The target was a DUF59 domain-containing protein from Pseudomonadota. Its binding site included the face of a helix, the loop that follows it and the edge of an adjoining strand.

Target sequence: MAVKITIADDDVALDTGGIAVDAPLREKAIHALRNVYDPELPINIYDLGLIYGLEIDEAAAKAHITMTLTAPNCPVAEELPRQAQAAVAAATGFATTLKLTFDPPWNKNDLTLDVKLALGLL

Starting binder, a nanobody of 123 residues: QVQLQESGGGLVQAGSSLRLACAATGSISSIAVMGWYRQAPGKQRGMVAIIRSNGSTDYADSVKGRFTISRDNAKNTVYLQMNSLKPEDTATYYCHAQTTSRDGYDWDGYAYWGQGTQVTVSS

Residues are numbered sequentially along each chain, not by an antibody convention. All structures and binding outcomes described here were computed, and none was measured experimentally.

The starting nanobody engaged the site mainly through CDR3. Its Q98, T100, R102 and D108 met the target helix, while Y105 and W107 formed backbone hydrogen bonds with the strand. Binder residues Y37, H96 and W113 gathered around G93 in the target loop.

The first step made the change I28T in CDR1, where the isoleucine had no consistent contact with the target. The predicted effect was a far looser hold. The threonine made no lasting contact either, so the interface did not explain the loss; the isoleucine may have supported the shape of its own loop. The starting design remained the running best.

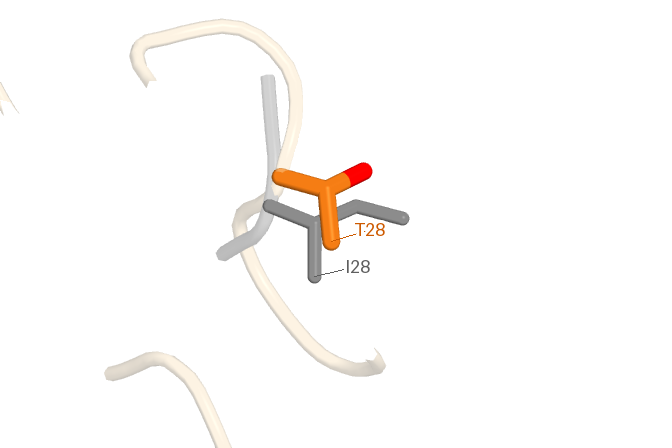
I28T, with the old side chain gray and the new one orange; target residues, blue in close-ups, are too distant to appear here. These views use one predicted model apiece and draw its polar contacts as dashes; the text goes by what most predictions agree on, which may be fewer bonds.

The next step, D103S, replaced a CDR3 aspartate that also lacked a regular partner on the target. Predicted affinity rose, and the variant became the running best. The serine formed no persistent contact. Removing a negative charge from a loop that approached target E78 may have helped, although no direct interaction accounted for the gain.

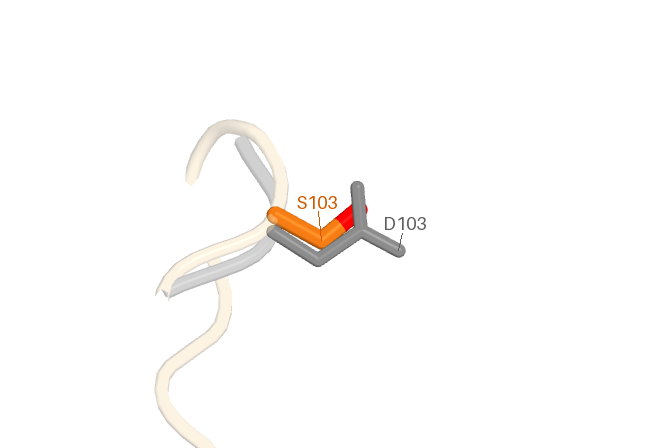
D103S, with no target residue near enough to be shown.

W107Q altered a CDR3 tryptophan that lay against target E78, P81, L98 and L100 and shared a backbone hydrogen bond with L98. The sequence containing it was predicted to bind far more loosely and was set aside. No reliable placement on the target emerged. The broad indole ring had bridged helix and strand, a task for which a smaller, polar glutamine was probably ill suited.

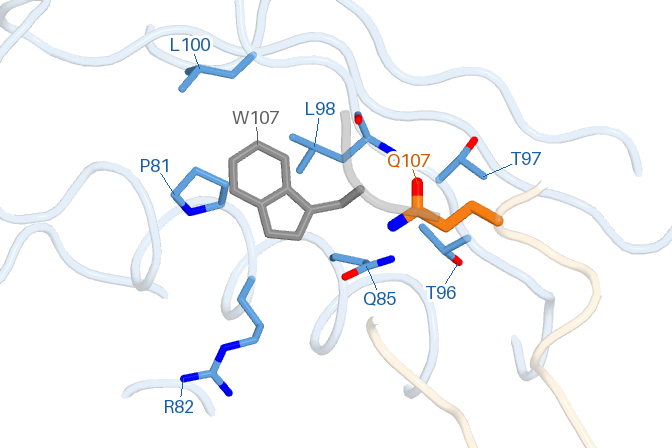
W107Q superimposed on the earlier pose, among target residues including P81, R82, L98 and L100.

T100S removed a methyl group from a CDR3 threonine that touched target R82 and hydrogen-bonded to Q85. The variant showed essentially unchanged binding in the prediction and was not adopted. Serine kept the bond to Q85, while the contact with R82 disappeared, as did that between binder Y37 and target G93. The hydroxyl thus appeared to matter more than the methyl.

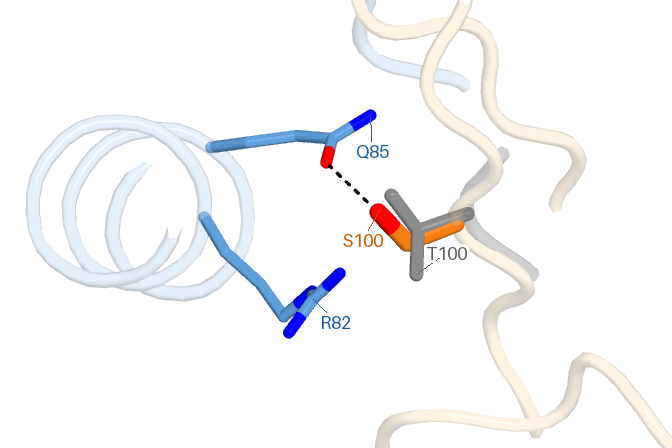
T100S beside target R82 and Q85.

Y105V replaced the CDR3 tyrosine that rested against target L100 and F102 and paired with the backbone of L100. This binder was a far weaker predicted hit than the running best. Valine preserved the interactions with L100 but did not reach F102. Elsewhere, binder G109 gained a backbone hydrogen bond with target T96, and binder Q98 lost its bond to the backbone of target A89. The missing aromatic ring was a plausible cause of the decline.

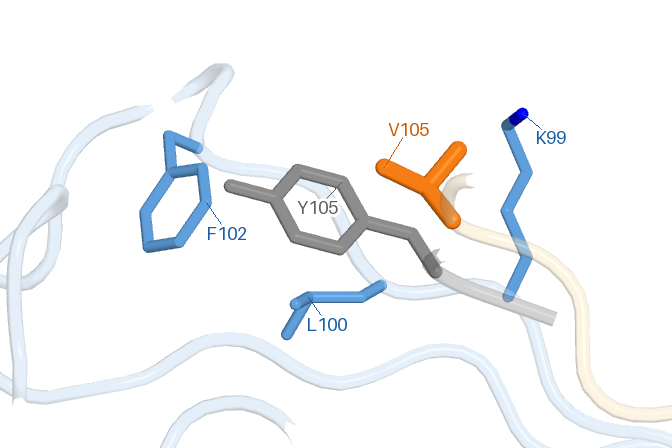
Y105V beside target K99, L100 and F102.

W107L put leucine in place of the tryptophan spanning target E78, P81, L98 and L100. The modelling suggested that this greatly hindered recognition of the target. As with glutamine, the binder could not be positioned with confidence. Hydrophobic character alone seemed insufficient, and the site probably required the size and flat shape of the indole.

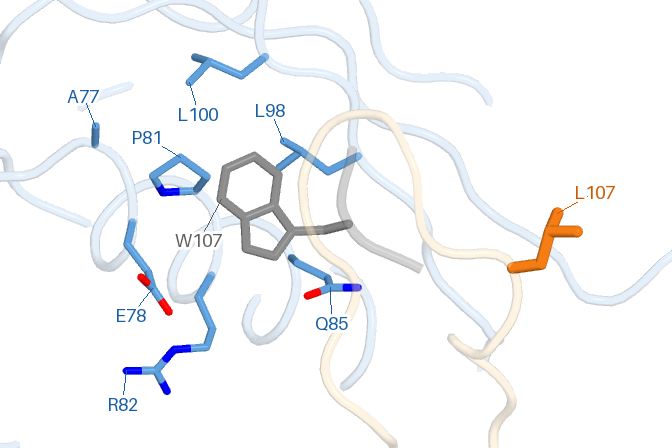
W107L superimposed on the earlier pose, with target residues including E78, P81, L98 and L100.

In CDR2, R52A shortened an arginine that had no stable contact with the target. The computed hold became looser, and the running best still carried D103S alone. Alanine likewise found no partner, so the contacts left the result unexplained. One possibility was that bulk at this position was useful.

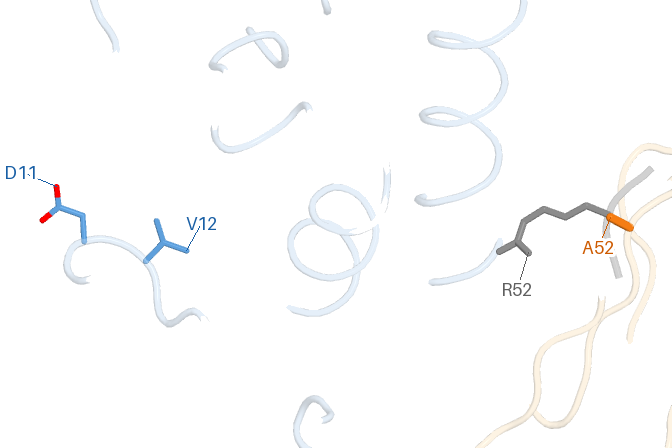
R52A near target D11 and V12.

Y105R exchanged the tyrosine lying on target L100 and F102 for a long, positively charged residue. Predicted affinity fell sharply relative to the running best. Yet arginine touched both residues and kept the backbone bond to L100, and binder G109 again bonded to target T96. Taken with the valine result, this suggested that merely reaching F102 was not enough, and that this nonpolar patch preferred an aromatic ring.

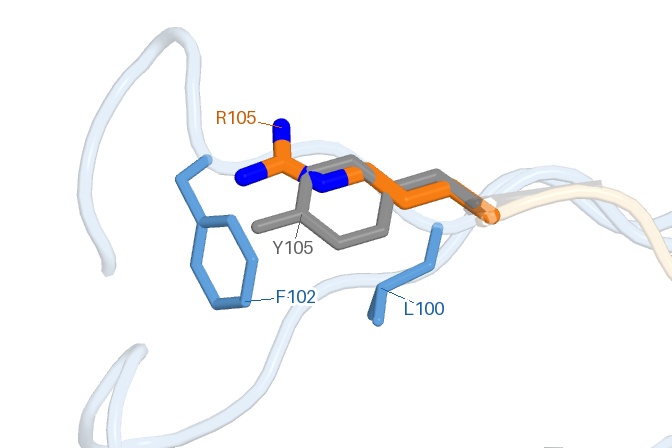
Y105R beside target L100 and F102.

R102M replaced the CDR3 arginine that lay along target E78 and formed a salt bridge with it. The resulting sequence was predicted to bind far more loosely and was discarded. Its position on the target was too uncertain for contacts to be assigned. Methionine offers a long side chain without a charge, so the loss of the salt bridge was the likely cause.

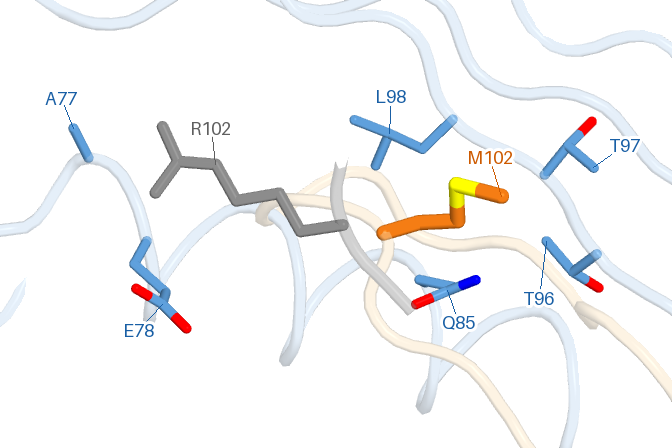
R102M superimposed on the earlier pose, with target residues including A77, E78 and Q85.

R52F introduced an aromatic ring at the CDR2 position where arginine had made no sustained contact. The variant showed better predicted binding and became the running best, now carrying D103S/R52F. The phenylalanine settled against A86 and A90 of the target helix. These small nonpolar residues presumably offered a surface that a ring could cover, whereas alanine was too short and arginine too polar.

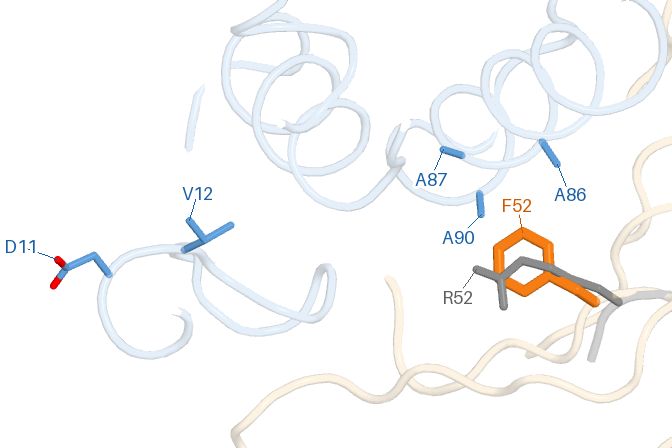
R52F with target D11, V12, A86, A87 and A90.

On this background, T100A removed the hydroxyl that hydrogen-bonded to target Q85. The binder was a far weaker hit than the running best in the prediction. Alanine only grazed Q85, and new contacts from binder F52 and D58 to target I5, and from binder W107 to Q85, did not compensate. Since serine had been tolerated, the hydrogen bond appeared to be the main contribution of this position.

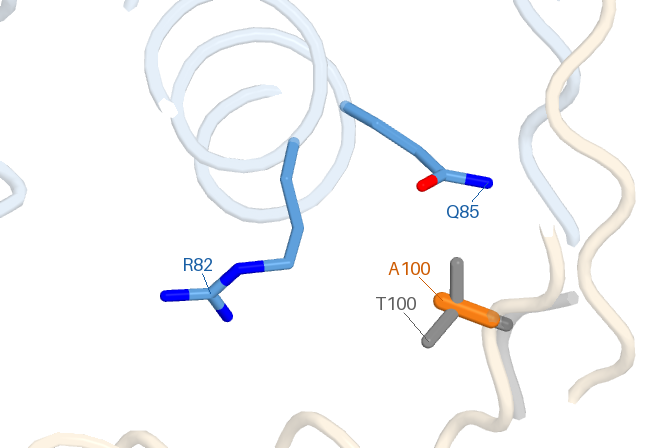
T100A beside target R82 and Q85.

W107L was then tried in the presence of R52F, with the tryptophan still contacting target E78, P81, L98 and L100. The calculation indicated that recognition was severely hindered, and the tryptophan was retained. Again no dependable bound arrangement was found, which suggested that the added packing from CDR2 could not substitute for this CDR3 anchor.

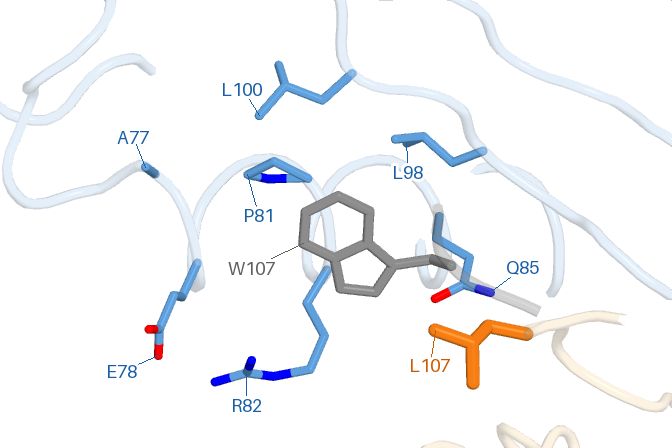
W107L overlaid on the earlier pose, near target residues including E78, P81, R82, L98 and L100.

Y59H changed a CDR2 tyrosine that did not regularly touch the target. The predicted hold was neither appreciably tighter nor looser, and the change was not carried forward. Histidine came only into marginal contact with target T16, consistent with a peripheral position where either ring contributed little.

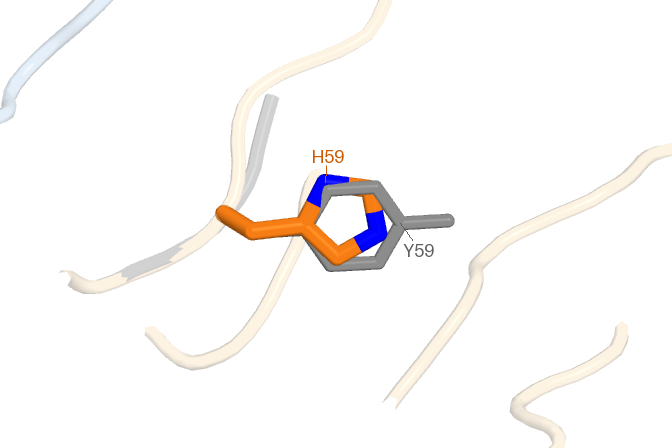
Y59H, with no target residue within drawing distance.

V33F enlarged a CDR1 valine that sat against target A86. Predicted affinity rose, and the change joined the running best. The phenylalanine lay about a turn further along the helix, on A89 and A90. Binder I50 lost its contact with A90, while D61 in the binder framework gained a hydrogen bond to the backbone of target G18. Fuller coverage of the alanine-rich surface probably helped, although the accompanying rearrangement may also have contributed.

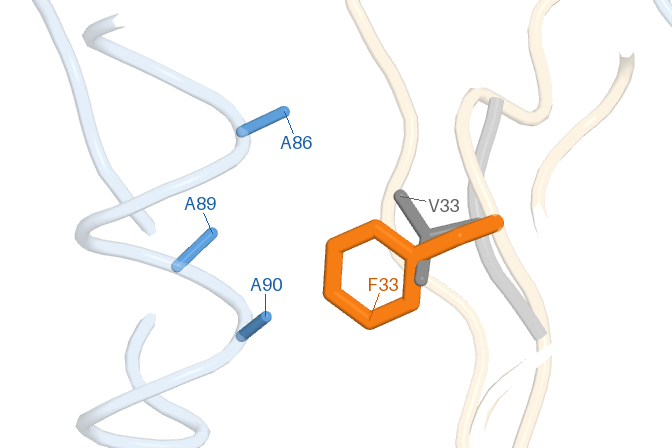
V33F with target A86, A89 and A90, the earlier binder superimposed on the new pose.

S56W placed a large aromatic residue in CDR2, where serine had no enduring contact with the target. This sequence was predicted to bind with about the same tightness and was not retained. The tryptophan did reach target V12 and A13, but additional contact at this edge of the site apparently brought no net benefit.

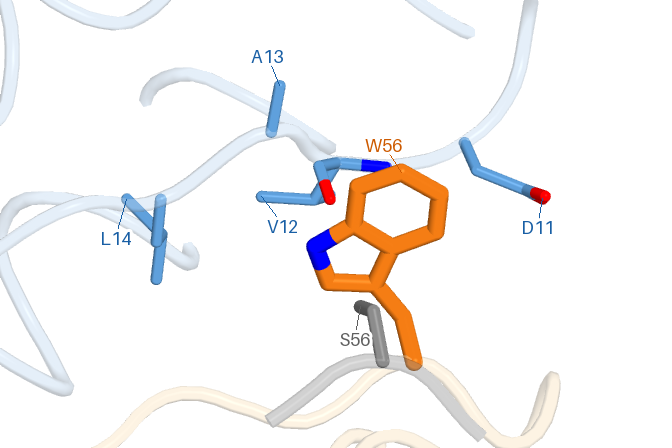
S56W near target D11, V12, A13 and L14.

The best design overall carried V33F/R52F/D103S. It was predicted to bind far better than the starting nanobody, and its interface was modelled with confidence.

Final sequence: QVQLQESGGGLVQAGSSLRLACAATGSISSIAFMGWYRQAPGKQRGMVAIIFSNGSTDYADSVKGRFTISRDNAKNTVYLQMNSLKPEDTATYYCHAQTTSRSGYDWDGYAYWGQGTQVTVSS

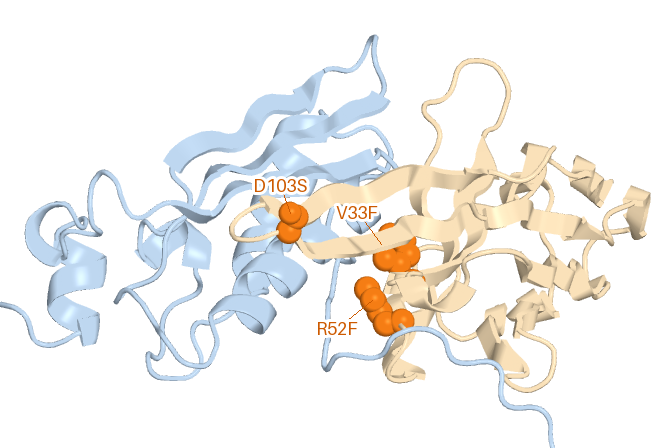
The final complex, with the target pale blue, the binder pale orange and the side chains of V33F/R52F/D103S as orange spheres.

Taken together, the predictions favored a binder whose CDR3 joined the target helix to the edge of the strand. This called for tryptophan at binder position 107, over target P81, L98 and L100, and the aromatic tyrosine at 105, against target L100 and F102, both with backbone bonds to the strand. It also called for the positively charged arginine at 102, opposite target E78, and a small hydroxyl-bearing residue at 100 to bond with target Q85. The contacts around target G93 persisted in the final design, but their importance was not tested directly.

Around this core, the predictions favored serine over aspartate at binder position 103 and phenylalanine at both 33 and 52. In the final model, F33 covered target A89 and A90, while F52 lay against target L14 rather than the helix it had first contacted. The changes to avoid were smaller or nonaromatic residues at binder positions 105 and 107, loss of the charge at 102 or the hydroxyl at 100, and alanine at 52. Threonine at 28 was also strongly disfavored, showing that a residue could matter to predicted binding without steadily touching the target.